# Mutating a minibinder against a Desulfovibrio Knr4/Smi1-like protein

Target, a Knr4/Smi1-like domain-containing protein from Desulfovibrio: MPENIPTSPASSVAAAPGASNAPEDPAKRALQALLPEFYAAVGEFEDLKAAPGLSPEAVAALEKKLEFGFSKELRELLTRCAAVSMAGLSVKAAEFGPIVMPGSDALIIGEFYLYNPGDRLLMLPDDPAVYYLEQRNGAITKMADGVFNFFNKTLVKYLYSD

Starting binder, 73 residues: RKLSREAIRMIANYLIKKLLKESGPFNEEAFEKALEVFRKKLKKAGIDEDEAEEFVKMFKEIYEEWVKELLAQ

Co-folded model of the target and the binder:
Amino acid sequence: MPENIPTSPASSVAAAPGASNAPEDPAKRALQALLPEFYAAVGEFEDLKAAPGLSPEAVAALEKKLEFGFSKELRELLTRCAAVSMAGLSVKAAEFGPIVMPGSDALIIGEFYLYNPGDRLLMLPDDPAVYYLEQRNGAITKMADGVFNFFNKTLVKYLYSD
Amino acid sequence: RKLSREAIRMIANYLIKKLLKESGPFNEEAFEKALEVFRKKLKKAGIDEDEAEEFVKMFKEIYEEWVKELLAQ
Repeated sequence: MPENIPTSPASSVAAAPGASNAPEDPAKRALQALLPEFYAAVGEFEDLKAAPGLSPEAVAALEKKLEFGFSKELRELLTRCAAVSMAGLSVKAAEFGPIVMPGSDALIIGEFYLYNPGDRLLMLPDDPAVYYLEQRNGAITKMADGVFNFFNKTLVKYLYSD
Repeated sequence: RKLSREAIRMIANYLIKKLLKESGPFNEEAFEKALEVFRKKLKKAGIDEDEAEEFVKMFKEIYEEWVKELLAQ
């Protein structure tokens, strides 16, 4: 059971004196700050892993290497946390890779085993949305309007739906 | 808060992919260990034994399908 009360967005009030709910791992602290609803949902999972963020220069170099321009939210994620993973979900900058599709070049940004092992997350050029790619049939489904919405809303909804 | 069926499927998919990567298909000992881990995660998530057996059936079905797809490559 989480011990924290959500902070008011208008107040910017720090946690109560003498209480610490912040993770010891700096990368997990960055995830909590950037993706608060996601972290509230998965922060207690023993298999949650996070890696330190990339410098802005490293992010730009990765974009150039991949020939793919990251959305604003993807860049913000990677500068705070270069990799996040848990059972059945991973987004790791080191594993990003292009995939050629009819009519556009797509970028694989992760793994998301919602339906099957090996299913992936992808993004399209000039499109902030996050898409789900089914390994078995190549079907593509829009999962979220953006990276933050994917983690904070779409994923949380799938993890704890009524 | 109770994990959804989708969350449980994600856990199964993850454990099965890990099992096959580390031990290959047809390793009965590795399969049973992965299934034991899965059962422990279900119990920790508050899923009773009767409901857990339906998810164990799902775990086995996913395993069989994924092995079949790997062999078809």

The site ran from the target's C-terminal residues Y158 to S161, across a largely nonpolar patch around G88, F112 and L114, to the Y113 to P117 loop and R136. The binder met it with its N-terminal loop and helices 1 and 3.

All structures and binding effects here are computed predictions, and none was measured in an experiment. Mutations were made in the binder, and each mutant was built on and compared with the template, meaning the best design up to that point.

## The N-terminal loop and the target's 113 to 117 loop

S4T changed a serine that hydrogen bonded to the backbone of target Y158 and L159. It was predicted to be harmless but no improvement, so the template stayed. Threonine kept the Y158 bond and the main-chain pairing with L159, and traded the side-chain bond to L159 for packing against L159, Y160 and S161. That exchange was probably about even.

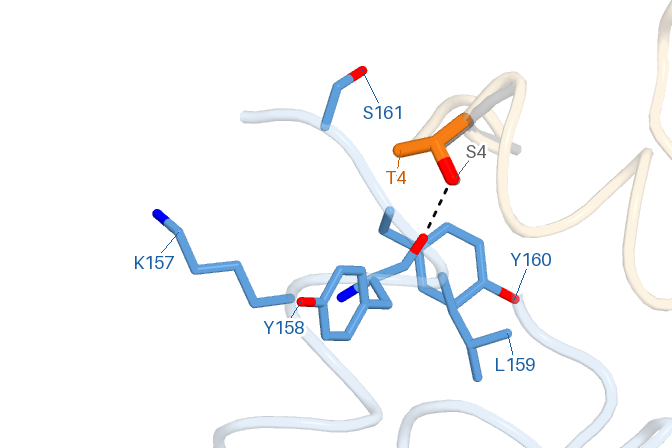
S4T beside target K157 to S161, with the old side chain in gray, the new one in orange and target residues in blue. Throughout, dashed lines are the polar contacts of just the one model drawn; the description keeps to bonds found in a majority of the models.

R1Y+N13V replaced an arginine resting on target Y160 and an asparagine that hydrogen bonded to the backbone of Y113 and Y115. Predicted binding was much weaker, and no reliable pose emerged. Valine's side chain cannot form hydrogen bonds, which makes N13V a plausible cause, though R1Y may have contributed.

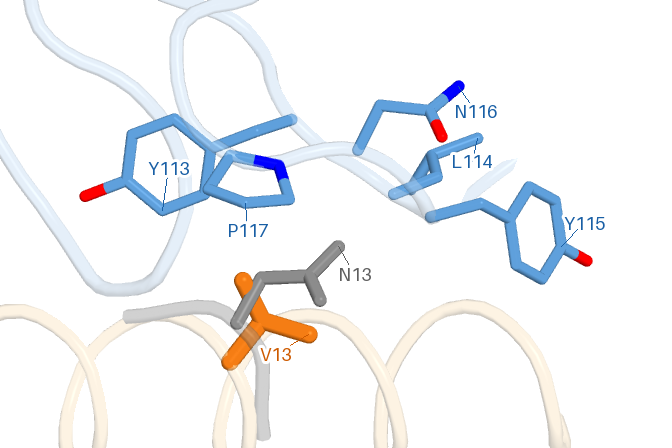
N13V and target residues Y113 to P117.

In R9L+E65N, the original arginine lay against target Y115 and bonded to its backbone, while the glutamate formed a salt bridge with target R136. The calculation strongly disfavored the pair. Leucine only grazed Y113 and L114, and asparagine found no lasting partner. Binder N13 also lost its bonds to the target backbone, although binder K17 gained a salt bridge to E111 and a hydrogen bond to Y113. Losing polar anchors may have loosened helix 1 from the loop.

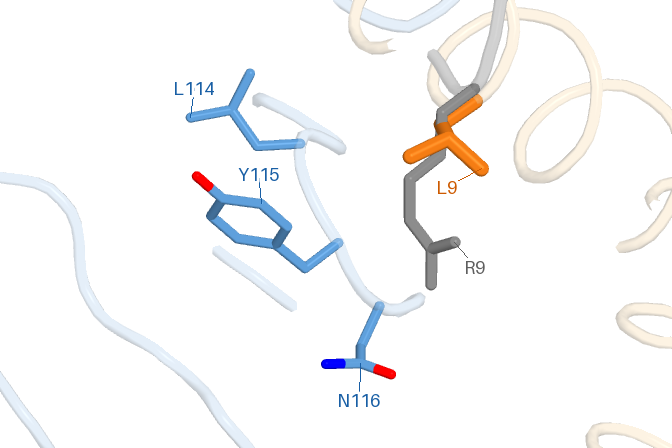
R9L with target L114, Y115 and N116.

## The two ends of the interface

K2V+E65R changed a lysine that hardly reached target L159 and Y160, along with the glutamate paired with R136. The modelled interaction got stronger, and this mutant became the template. V2 made a main-chain hydrogen bond with target S161, R65 bonded to target N116, and binder R9 moved its backbone bond from Y115 to L114. Valine favors an extended backbone, which may have helped the pairing, and arginine has the reach for N116. The gain could not be assigned to either mutation alone.

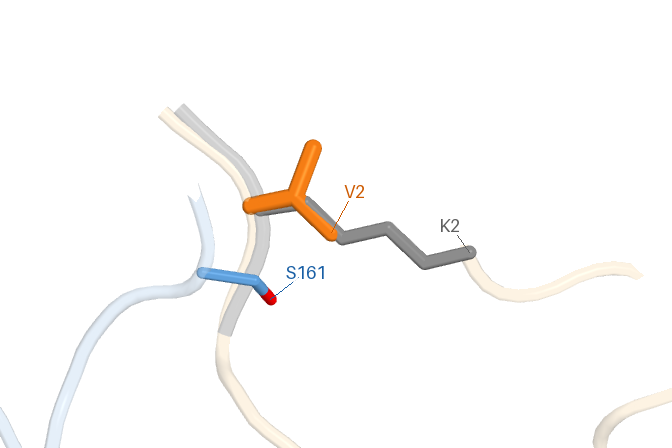
K2V next to target S161.

L3A+E69L removed a leucine packed against target Y160 and a glutamate salt-bridged to R136. This was predicted to be very harmful. The pose shifted, leaving alanine in only faint contact with L159 and S161 and the new leucine against P117 and Q135. Binder N13 again lost its backbone bonds. Giving up a hold at each end probably let the binder slide.

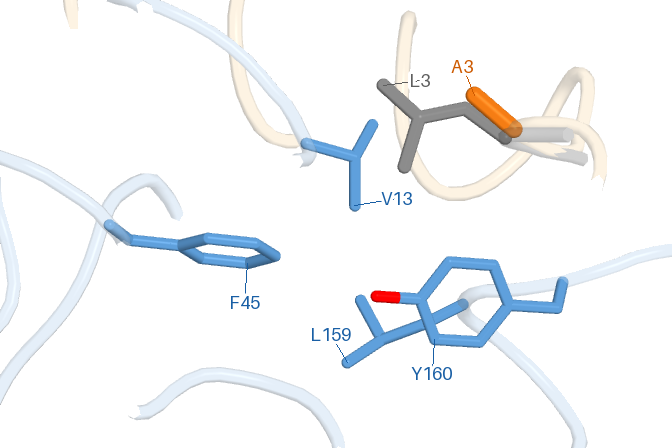
L3A among target V13, F45, L159 and Y160.

## Helix 1 over the nonpolar patch

M10Y altered the methionine nestled among target G88, F112, L114 and L159. Predicted binding became far weaker, with no dependable placement of the binder. A flexible methionine can follow the shape of a tight hollow, whereas a rigid ring with a hydroxyl probably could not fit.

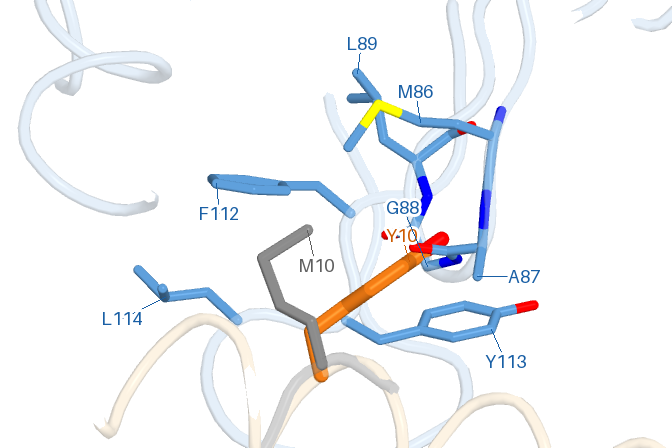
M10Y, overlaid on the template's pose, with target M86 to L89 and F112 to L114.

E6T+R9V shortened a glutamate lying against target L114 and Y158, and the arginine that bonded to the L114 backbone and packed on Y115. The modelled interaction weakened sharply. Threonine retained only Y158, and valine scarcely met Y113 and L114. Short, beta-branched residues have little reach and are poor helix formers, and either property could have mattered.

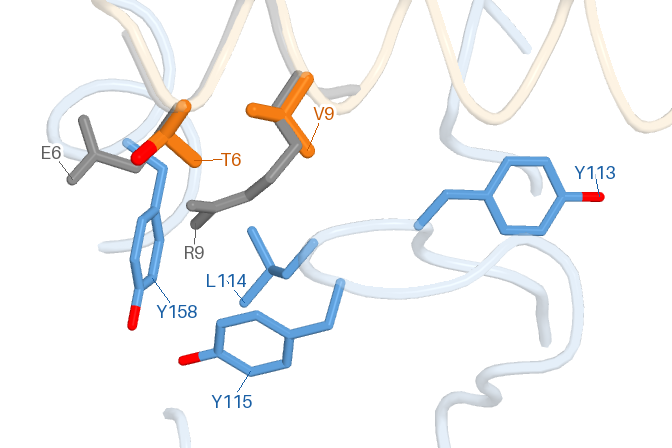
E6T+R9V with target Y113, L114, Y115 and Y158.

A7M+M10I changed the alanine facing target L159 together with the methionine in the patch. The pair was disfavored by the calculation. M7 still touched L159, while I10 kept G88, F112 and L114 but lost L159. Isoleucine may have filled the hollow less completely, though extra bulk at position 7 could also have been responsible.

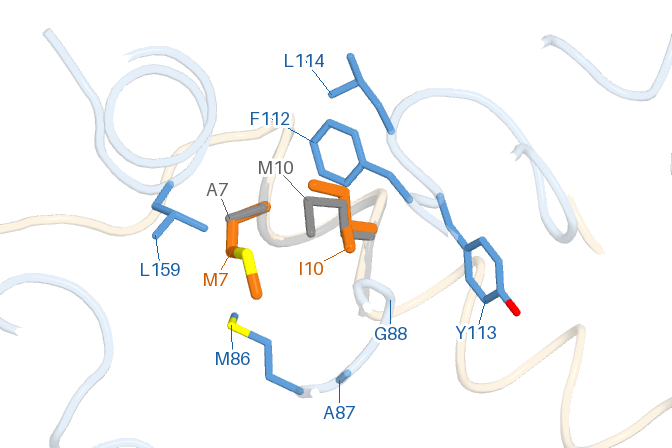
A7M+M10I near target M86 to G88, F112 to L114 and L159.

## The edges of the site

R65Y replaced the arginine that hydrogen bonded to target N116. Predicted binding was weaker. Tyrosine bonded to target R136 instead, while binder I62 lost contact with P117 and binder E69 stopped packing against R136. The ring apparently seated helix 3 less well, which suggests that R65 was useful in this template.

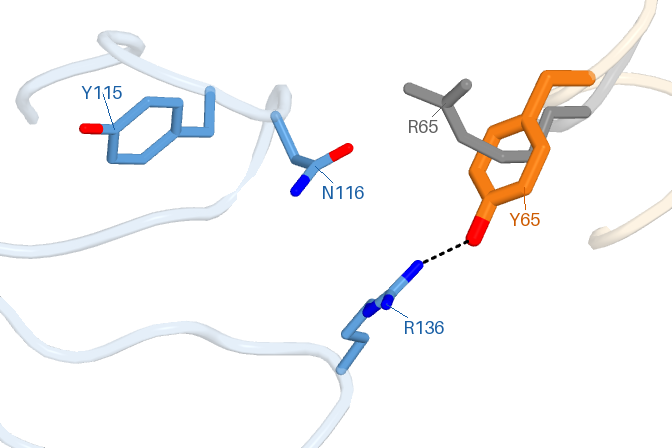
R65Y with target Y115, N116 and R136.

V2E changed the valine whose main chain paired with target S161, and it was predicted to be harmful. The binder took a different pose, in which glutamate merely brushed Y115 and the S161 bond was gone. Lysine had also lacked that bond, so valine may have been better at holding the backbone in a suitable shape.

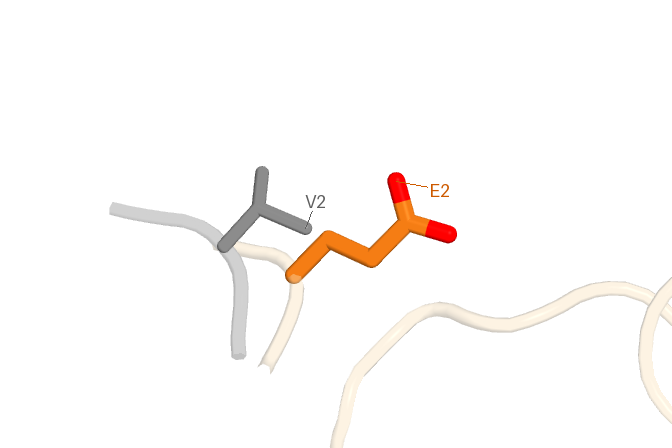
V2E, with the template binder overlaid on the mutant's pose and no target residue near enough to draw.

## The middle of helix 1

M10Y+Y14I combined the change at the central methionine with replacement of a tyrosine lying on target A87, G88 and Y113. The calculation heavily disfavored it and gave no trustworthy pose. A smaller neighbor did not rescue tyrosine at position 10, and since M10Y alone had the same effect, little could be learned about Y14.

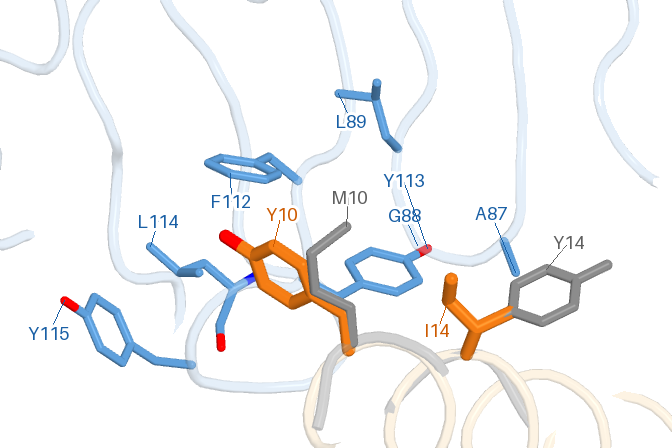
M10Y+Y14I, overlaid on the template's pose, with target A87 to L89 and F112 to Y115.

R9I changed only the arginine that engaged the target's L114 backbone and Y115. The modelled interaction got much weaker. Isoleucine barely reached Y113 and L114, binder N13 lost its bond to Y115, and binder Y14 came away from Y113. Binder K17 paired with target E111, as in the R9L and R9V mutants, without making up the loss. Arginine can lie along an aromatic ring while donating a hydrogen bond, a combination that leucine, valine and isoleucine all lack.

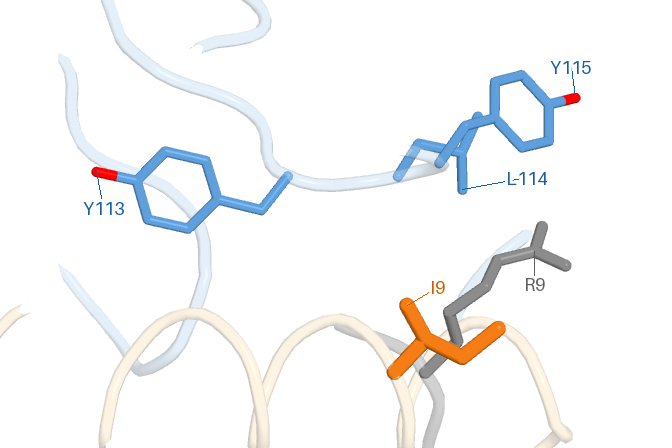
R9I beside target Y113, L114 and Y115.

## Contacts with P117 and Y160

W66E replaced a helix 3 tryptophan resting against target P117. It was predicted to be helpful and was carried forward into the template. Glutamate still packed against P117, so the contacts did not explain the gain. One possibility is that this position was exposed enough to suit a polar, helix-friendly residue better than a large ring.

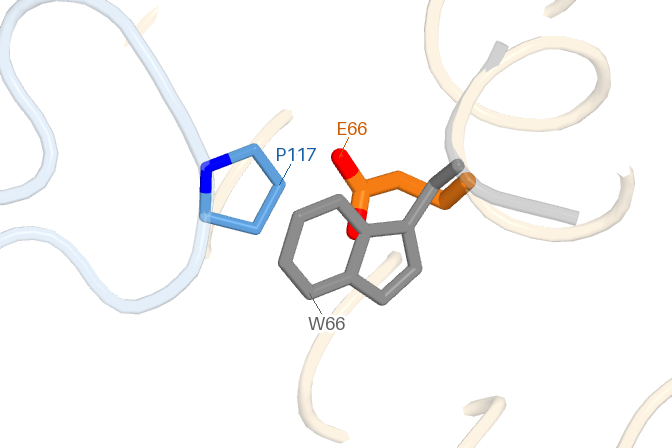
W66E next to target P117.

R1K swapped the arginine lying on target Y160 for another long, positive residue. Predicted binding was essentially unchanged, and the template was retained. Lysine packed against the same tyrosine, so the guanidinium group seemed unnecessary there.

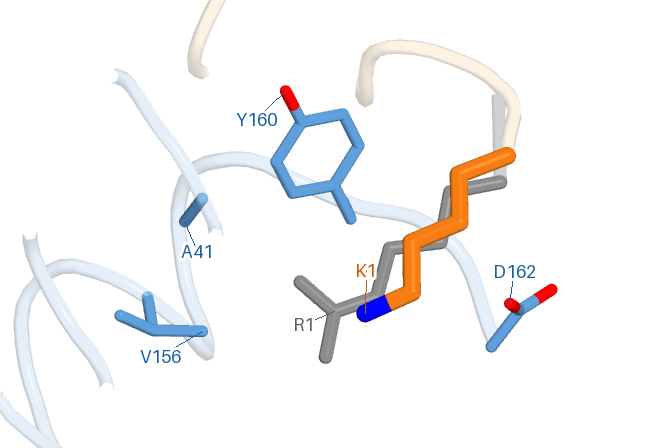
R1K with target A41, V156, Y160 and D162.

## Contacts around L159 and the loop backbone

A7D put a carboxylate where alanine had packed against target L159. The calculation disfavored it by a wide margin, and the binder had no convincing pose. Pressing a charge against leucine would strip away its water without offering a partner, which was the likely cost.

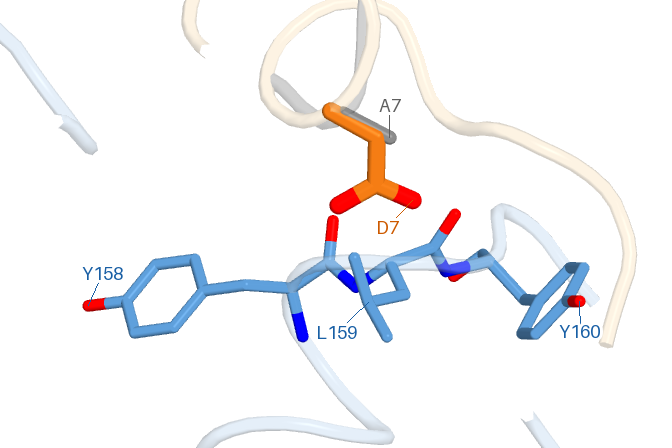
A7D, overlaid on the template's pose, with target Y158, L159 and Y160.

N13Q lengthened the asparagine that bonded to the backbone of target Y113 and Y115. Predicted binding was weaker. Glutamine kept the Y113 bond and the packing along the loop but lost the Y115 bond, while binder R9 slipped off Y115 and binder M10 off L114. The extra methylene probably misplaced the amide and nudged helix 1 away.

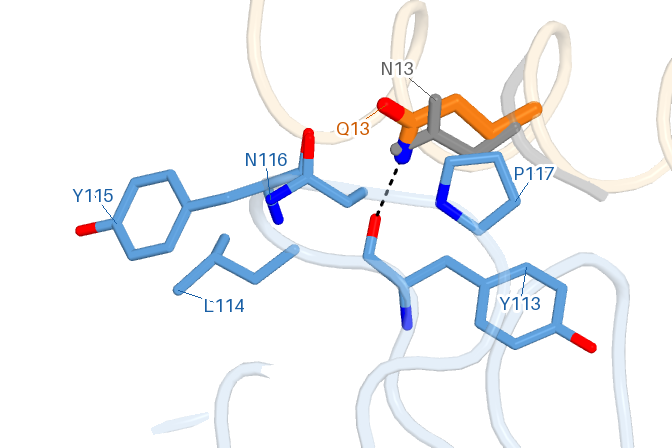
N13Q against target Y113 to P117.

L3K introduced a charge in place of the leucine packed on target Y160. It was predicted to be severely harmful, and no pose could be assigned with confidence. Together with the L3A mutant, this suggested that position 3 needed nonpolar bulk, even though lysine was tolerated at position 1.

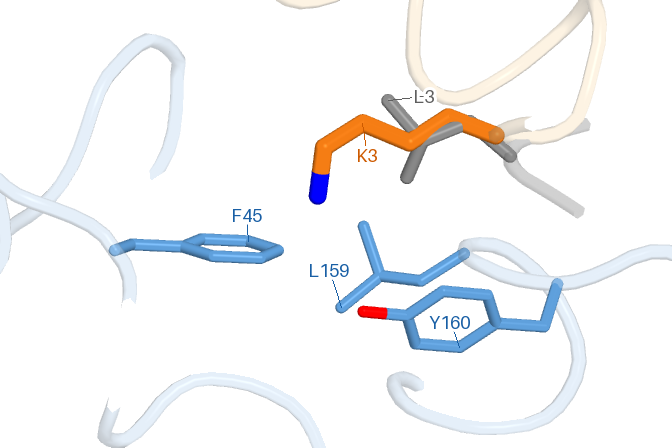
L3K, overlaid on the template's pose, with target F45, L159 and Y160.

## What this target wants from a binder

The best design carried K2V+E65R+W66E. Its predicted binding was much stronger than that of the starting binder, and its interface was modelled with confidence.

Final binder: RVLSREAIRMIANYLIKKLLKESGPFNEEAFEKALEVFRKKLKKAGIDEDEAEEFVKMFKEIYEREVKELLAQ

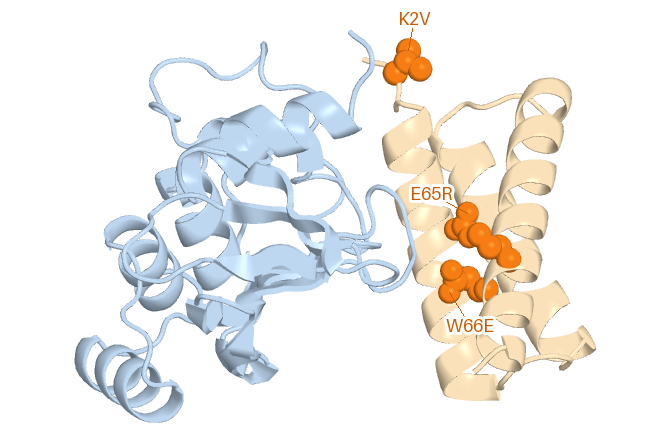
The final complex, with the target in pale blue, the binder in pale orange and side chains that differ from the start as orange spheres.

The predictions favored an interface carried by helix 1 and the N-terminal loop. Helix 1 did best with flexible, nonpolar M10 among target G88, F112, L114 and L159, alanine at position 7 against L159, and R9 and N13 hydrogen bonding to the backbone of the target's 113 to 117 loop. At the N-terminus, the calculation favored V2 pairing with target S161 and L3 against Y160, while accepting arginine or lysine at position 1 and serine or threonine at position 4.

On helix 3, the preferred arrangement was R65 reaching target N116 and glutamate at position 66 beside P117. E69 remained paired with target R136, though its contribution was never isolated.

The changes to avoid, by these predictions, were lysine at position 3, an acid at 2 or 7, an aliphatic residue at 9, tyrosine at 10 or 65, and a longer amide at 13.